Substitutions in a minibinder against a BlaI/MecI/CopY family regulator

The target, a BlaI/MecI/CopY family transcriptional regulator from Stappiaceae: MEQQYAVASSRELRQQRKAAMLLELHEKITEMLVDISPKLTLDEVMIRQIIYIHDAKNIETDINSFPSFIDLNKTSINRKLNKLVELDYIKRTKKGRKYIYNTSDSVLRTEHKNEEGTDIVDPIFDQIVDMIDTLIRE

The starting 78-residue binder: PTAREYVRAVNQFHAAGRVVERKHGAGEADNESMRAAVSAMITLNRAMREFDAPVRPSYVPGYDRIIAALRRLRESLS

Predicted starting complex, target first:
């Protein structure tokens, strides 16, 4: 009786600890999504990635490409596009009466490197795997 | 991935994270919600791998390590 109650309480405490650790892992994966410098919001990252994916697939992208993906009005989307253009993640070209958005030429340099020339995401891969292994052992 | 697949993966990742967060805050953490979040993490990392493979091939082994570890984690939450 007493031993059975202790096991259930121990299991509940373990699950609460696992959930806390899983939320830390979730945050770390979120950091991997978000550009560290300069910082972008999640919506800005998603807009950038949509443009990159469309370019890789030869799909033309304009302001009307986004409402089916992102629940923002065009004014908000346009502000985020302007920020991405200013930061040189994407480029804007006029085609007739509308603007077309493409991957910036500077982004076609391949790697997200720190000041020492090391890939920014390499330490993050190791950290995430270590967090997962720790969580498995809990 | 298609743009729609990428956006879906990101949205599902955050939605599943919110479920785990809500249950943890209520003292109701459970393996089912944690497994769902891990599955969403796997889907997202596979999408990121697919996108980065042609432009950042050096990242592919890192994504493969994460995905393999997440599969082990999901199994441990059975």
């Amino acid at each position: 009786m007493e031993q059975q109650y202790a096991v259930a309480s121990s299991r509940e405490l373990r699950q609460q600890r696992k959930a806390a650790m899983l939320l830390e892992l979730h945050e770390k994966i979120t950091e991997m999504l978000v550009d560290i410098s300069p910082k972008l919001t999640l919506d800005e990252v998603m807009i950038r990635q949509i443009i990159y994916i469309h370019d890789a697939k030869n799909i033309e992208t304009d302001i009307n490409s986004f409402p089916s993906f992102i629940d923002l009005n065009k004014t908000s989307i346009n502000r985020k596009l302007n920020k991405l253009v200013e930061l040189d993640y994407i480029k804007r070209t006029k085609k007739g009466r509308k603007y077309i958005y493409n991957t910036s030429d500077s982004v076609l340099r391949t790697e997200h490197k720190n000041e020492e020339g090391t890939d920014i995401v390499d330490p993050i891969f190791d950290q995430i795997v270590d967090m997962i292994d720790t969580l498995i052992r809990e | 991935p298609t743009a729609r697949e990428y956006v879906r993966a990101v949205n599902q990742f955050h939605a599943a994270g919110r479920v785990v967060e809500r249950k943890h805050g209520a003292g109701e953490a459970d393996n089912e919600s944690m497994r769902a979040a891990v599955s969403a993490m796997i889907t997202l990392n596979r999408a990121m791998r697919e996108f980065d493979a042609p432009v950042r091939p050096s990242y592919v082994p890192g994504y493969d390590r994460i995905i393999a570890a997440l599969r082990r984690l999901r199994e441990s939450l059975s």

The site was mostly helical, spanning target Gln15 to Lys57, Phe69, and a stretch ending at Ile136, and all three binder helices met it. All structures and binding effects here were computed and would need experiments to confirm them. Every substitution was made in the binder, on the current lead.

The first step changed asparagine 45 and glycine 62 to tyrosine, and the variant was predicted to bind about as well as the start. Both positions had only grazed the target. Tyr45 now lay against target Ile29 and Met32, and Tyr62 against Val121 and Phe125, but binder Tyr59 lost target Asp119 and Val121, perhaps cancelling the gain.

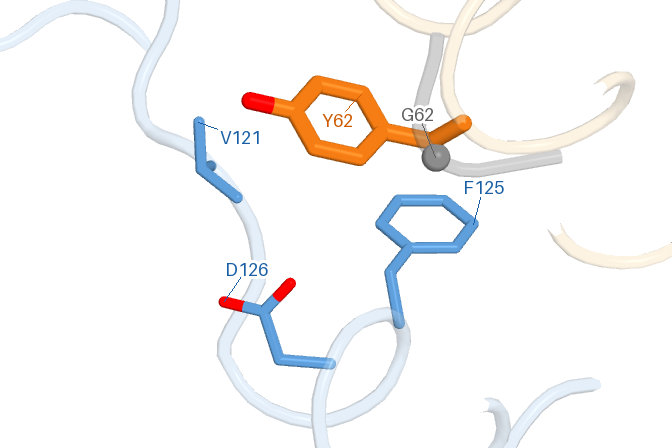
Glycine 62 to tyrosine near target Val121, Phe125 and Asp126, with the old residue gray, the new orange and the target blue. Only one of the repeated predictions is pictured each time, with dashes for its possible hydrogen bonds; the text counts only contacts that most of the models share.

With leucine 44 to methionine and tyrosine 59 to arginine, there was reason to expect stronger binding. Met44 kept leucine's contact with target Leu33. Arg59, in helix 3, kept tyrosine's contacts with target Asp119, Val121 and Phe125 and added salt bridges to Asp35 and Asp119. A positive charge among acidic residues was the likelier cause, though it was not tested alone. This variant became the current lead.

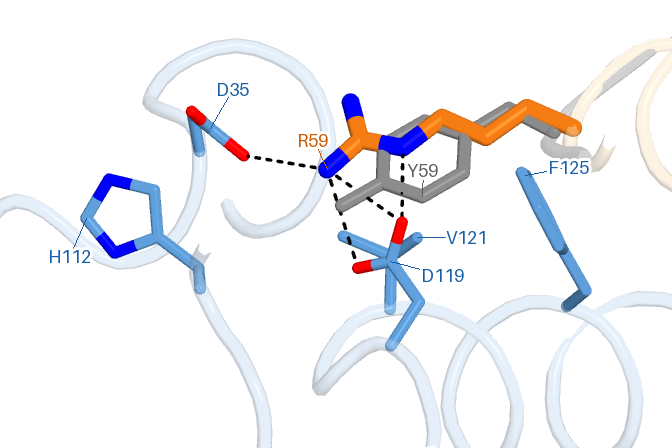
Tyrosine 59 to arginine near target Asp35, Asp119, Val121 and Phe125.

In the presence of threonine 2 to serine and arginine 4 to glutamine, modelled binding appeared essentially unaffected. Position 2 stayed marginal to target Ile53 and Lys57. Gln4 gave up most of arginine's contact with target Phe69, which therefore seemed dispensable.

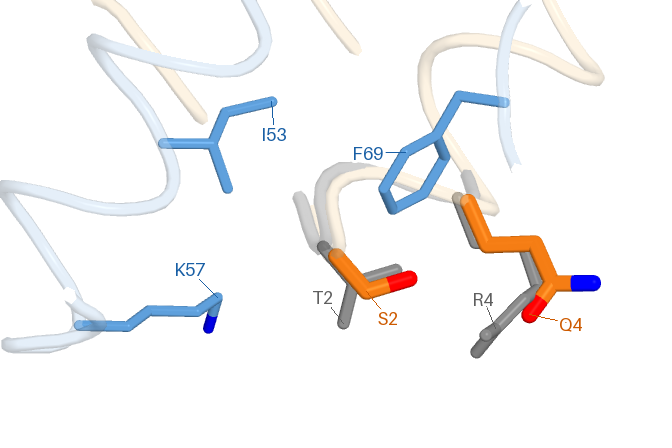
Threonine 2 to serine and arginine 4 to glutamine near target Ile53, Lys57 and Phe69.

The variant with asparagine 31 to isoleucine and arginine 65 to lysine was little different from the current lead in predicted binding. Ile31 replaced a hydrogen bond to target Gln15 with simple packing. Lys65, though still positive, lost the salt bridge to target Asp126 and only brushed Val129.

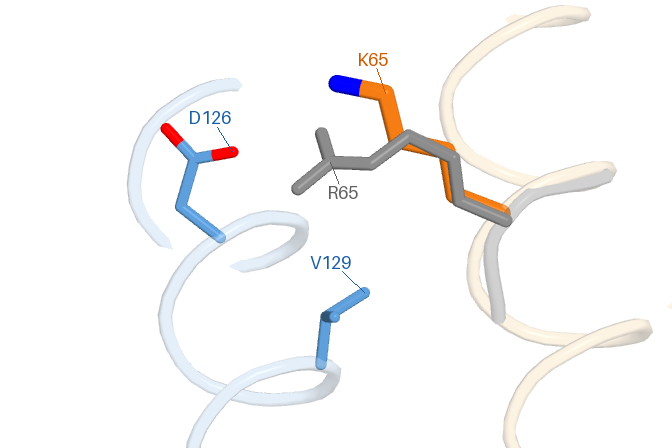
Arginine 65 to lysine near target Asp126 and Val129.

On changing proline 1 to methionine and phenylalanine 51 to valine, computed binding improved. Position 1 hardly reached the target either way. In helix 2, Phe51 had rested on target Tyr52 and Ile53, whereas Val51 met Gln49 and Ile53. Binder Arg56 now paired with target Asp35, despite nearing the positive Arg48, and binder Pro57 reached target Glu111. Arg59 left target Asp119 and Val121 and paired with Asp122. The smaller valine may have let this region resettle. Both substitutions joined the current lead.

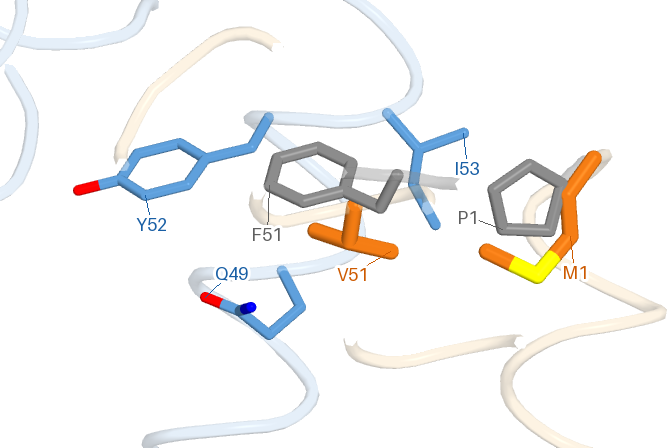
Phenylalanine 51 to valine and proline 1 to methionine, with target Gln49, Tyr52 and Ile53.

Next to the current lead, the variant with leucine 73 to serine and serine 76 to valine was predicted to bind about equally well. Ser73 kept target Ile136 but lost Ile132 and Leu135, while position 76 stayed peripheral. The contacts did not explain why losing hydrophobic packing cost so little.

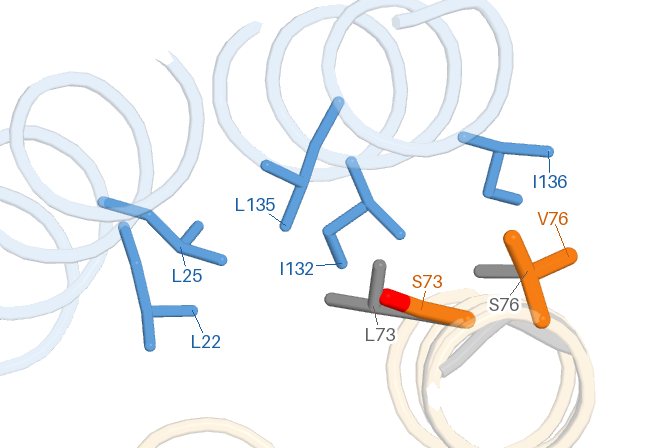
Leucine 73 to serine and serine 76 to valine near target Ile132, Leu135 and Ile136.

Tyrosine 6 to phenylalanine with histidine 24 to arginine was expected to make binding neither stronger nor weaker. Phe6 retained target Met46, Gln49 and Ile53, suggesting that the hydroxyl was unnecessary. Arg24, ending helix 1, lost target Leu23 but kept Ala19 and Ala20 and hydrogen-bonded to the Gln16 backbone.

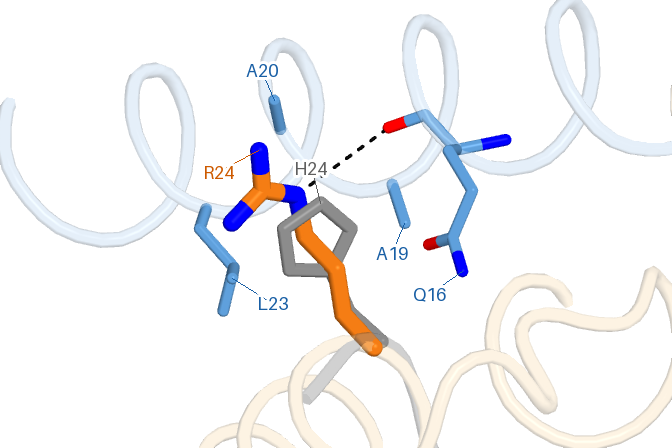
Histidine 24 to arginine near target Gln16, Ala19, Ala20 and Leu23.

With lysine 23 to leucine and arginine 65 to histidine, modelled binding appeared much the same. Position 23 lost its faint contact with target Gln16, and backbone hydrogen bonds linking binder His24, Glu28 and Ala29 to that residue disappeared. His65 made no salt bridge to target Asp126, again suggesting that this pairing was optional.

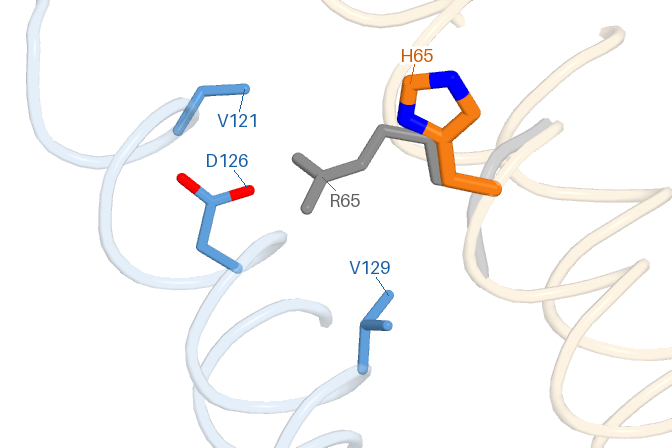
Arginine 65 to histidine near target Val121, Asp126 and Val129.

The variant with glycine 17 to glutamine and alanine 69 to proline was predicted to be a far weaker binder than the current lead. The pose shifted, leaving Gln17 just within reach of target Asp35, where glycine had skirted Leu23 and His26. Pro69 lost alanine's contact with target Ile132. Proline cannot donate a helical backbone hydrogen bond, so it may have distorted helix 3.

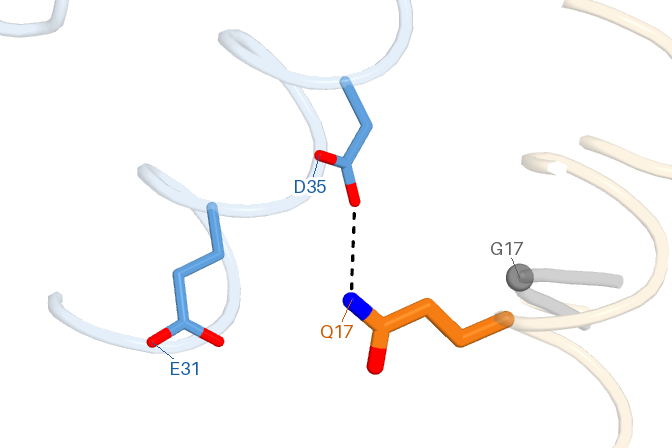
Glycine 17 to glutamine near target Glu31 and Asp35, with the old binder laid onto the new pose.

With valine 10 to leucine and glutamate 21 to methionine, computed binding suffered. Met21 met target Leu23 as glutamate had. Leu10 kept target Leu33 and Met46 but lost Leu42, and binder Tyr6 lost Met46. The larger side chain may have fitted this hydrophobic patch poorly.

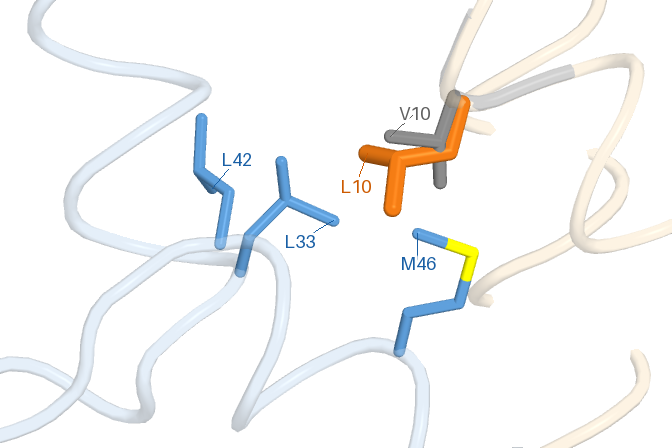
Valine 10 to leucine near target Leu33, Leu42 and Met46.

Against the current lead, the variant with phenylalanine 13 to arginine and leucine 73 to methionine was predicted to bind about equally well. In helix 1, Arg13 kept the ring's packing against target His26 and Ile29 and added hydrogen bonds to His26 and Thr30. Met73 added target Leu25 to leucine's partners. Lost contacts with target Leu42 and Met32 may have offset these gains.

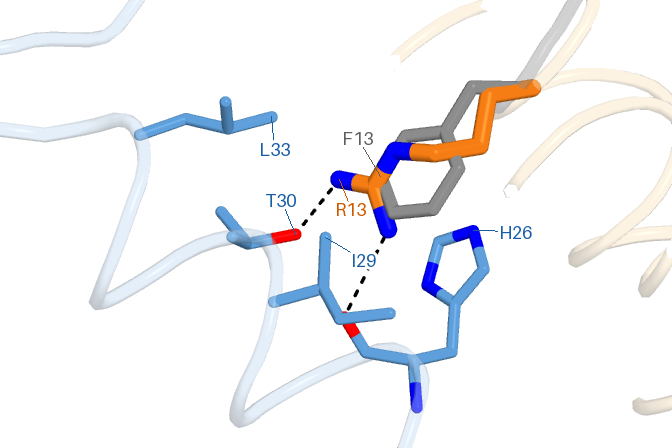
Phenylalanine 13 to arginine near target His26, Ile29, Thr30 and Leu33.

There was reason to expect far weaker binding from tyrosine 6 to tryptophan with phenylalanine 13 to tyrosine. Trp6 kept target Gln49 and Ile53 but lost Met46. Tyr13 still lay against target His26 and Ile29 and gained hydrogen bonds to His26 and Thr30. Since Arg13 had bonded similarly without evident harm, the bulky tryptophan was a plausible cause, though neither substitution was isolated.

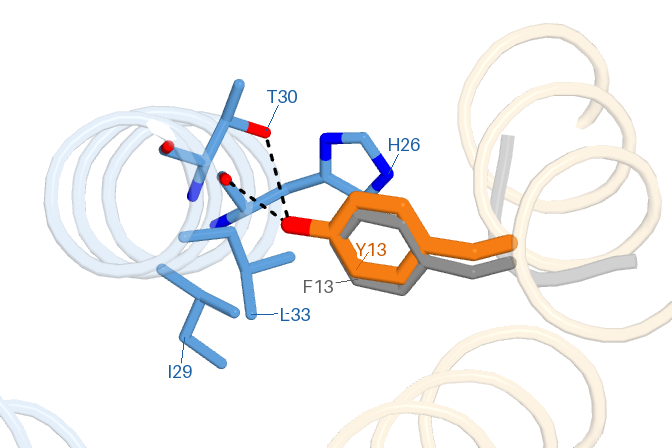
Phenylalanine 13 to tyrosine near target His26, Ile29, Thr30 and Leu33.

In the presence of valine 51 to phenylalanine and arginine 59 to tyrosine, both starting residues, modelled binding appeared greatly diminished. Phe51 lost target Gln49, Tyr59 kept Phe125 but could not form the salt bridge to Asp122, and binder Pro57 left target Glu111. Both new methionines remained, suggesting that the earlier gains rested on Val51, Arg59 or both.

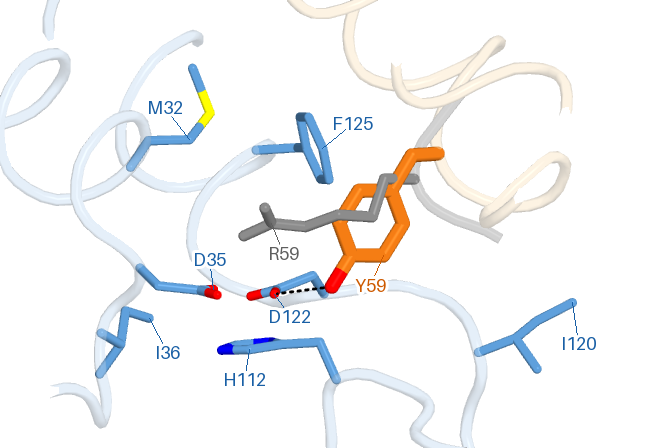
Arginine 59 to tyrosine near target Asp35, Asp122 and Phe125.

The variant with phenylalanine 13 to serine and leucine 70 to tyrosine was a weaker predicted binder than the current lead. Ser13 hydrogen-bonded to target His26 but gave up the ring's packing against His26, Ile29 and Thr30. Tyr70 reached beyond target Ile132 to Leu25 and Ile29, while binder Met41 lost Leu25. Either a gap at 13 or crowding at 70 could have been responsible.

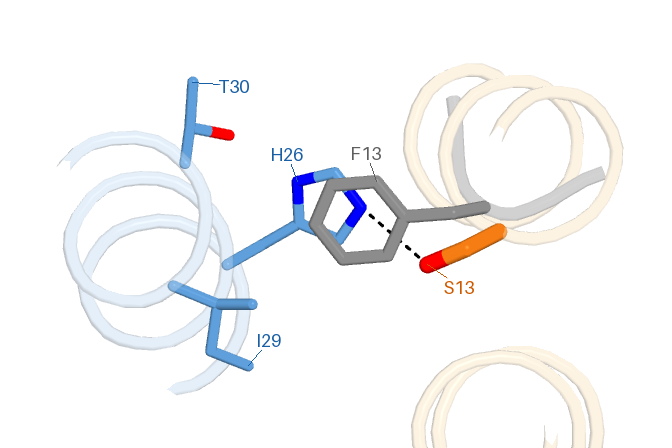
Phenylalanine 13 to serine near target His26, Ile29 and Thr30.

On changing histidine 24 to proline and methionine 41 to valine, computed binding suffered badly. Pro24 lost the backbone hydrogen bond to target Gln16 and nearly all of histidine's packing. In helix 2, Met41 had spanned target Leu22, Leu25, His26 and Ile29, but the short Val41 reached only Ile29. Both probably contributed.

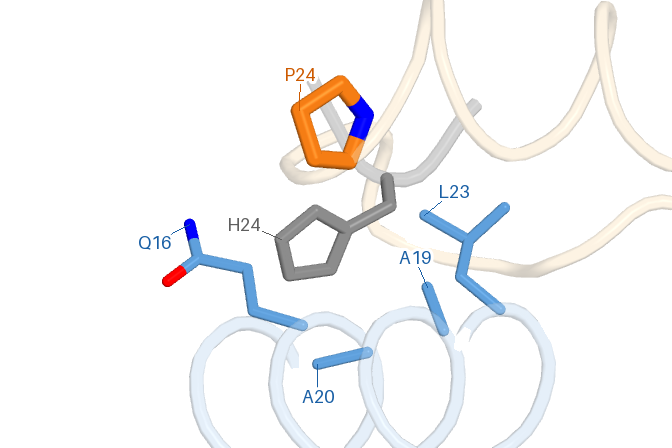
Histidine 24 to proline near target Gln16, Ala19, Ala20 and Leu23.

Next to the current lead, the variant with glycine 17 to glutamine and alanine 29 to asparagine was predicted to bind about as well. Gln17 now rested on target Leu23 and His26. In the loop, Asn29 retained target Gln15 and a hydrogen bond to Gln16, and added Ala19. This tolerance of Gln17 pointed to Pro69 as the cause of the earlier drop.

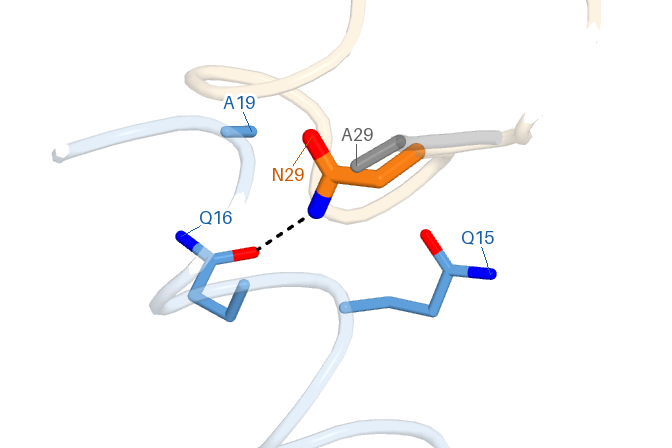
Alanine 29 to asparagine near target Gln15, Gln16 and Ala19.

The best design came from the fifth step and carried Met1, Met44, Val51 and Arg59. It was predicted to bind far better than the start, with a confidently modelled interface.

Its sequence: MTAREYVRAVNQFHAAGRVVERKHGAGEADNESMRAAVSAMITMNRAMREVDAPVRPSRVPGYDRIIAALRRLRESLS

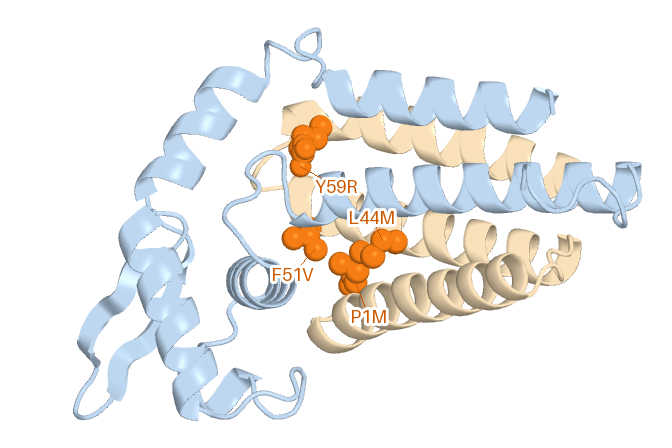
The final complex, target pale blue and binder pale orange, with side chains that differ from the start as orange spheres.

The predictions favored a hydrophobic core with positive charge beside the target's acidic residues, although paired substitutions left individual contributions uncertain. On the binder, this meant tyrosine or phenylalanine at 6 and valine at 10 against target Met46, a substantial side chain such as phenylalanine or arginine at 13 against His26 and Ile29, and a long methionine at 41 across Leu22 to Ile29. The clearest preference was for compact Val51 beside target Gln49 and Ile53 together with Arg59 near Asp122 and Phe125. Binder positions 2, 4, 31, 65 and 73 were forgiving, and extra contacts alone did not ensure a gain. The predictions argued against proline at 24 or 69, shortening 13 or 41, and, more tentatively, enlarging 6, 10 or 70 or placing tyrosine at 13.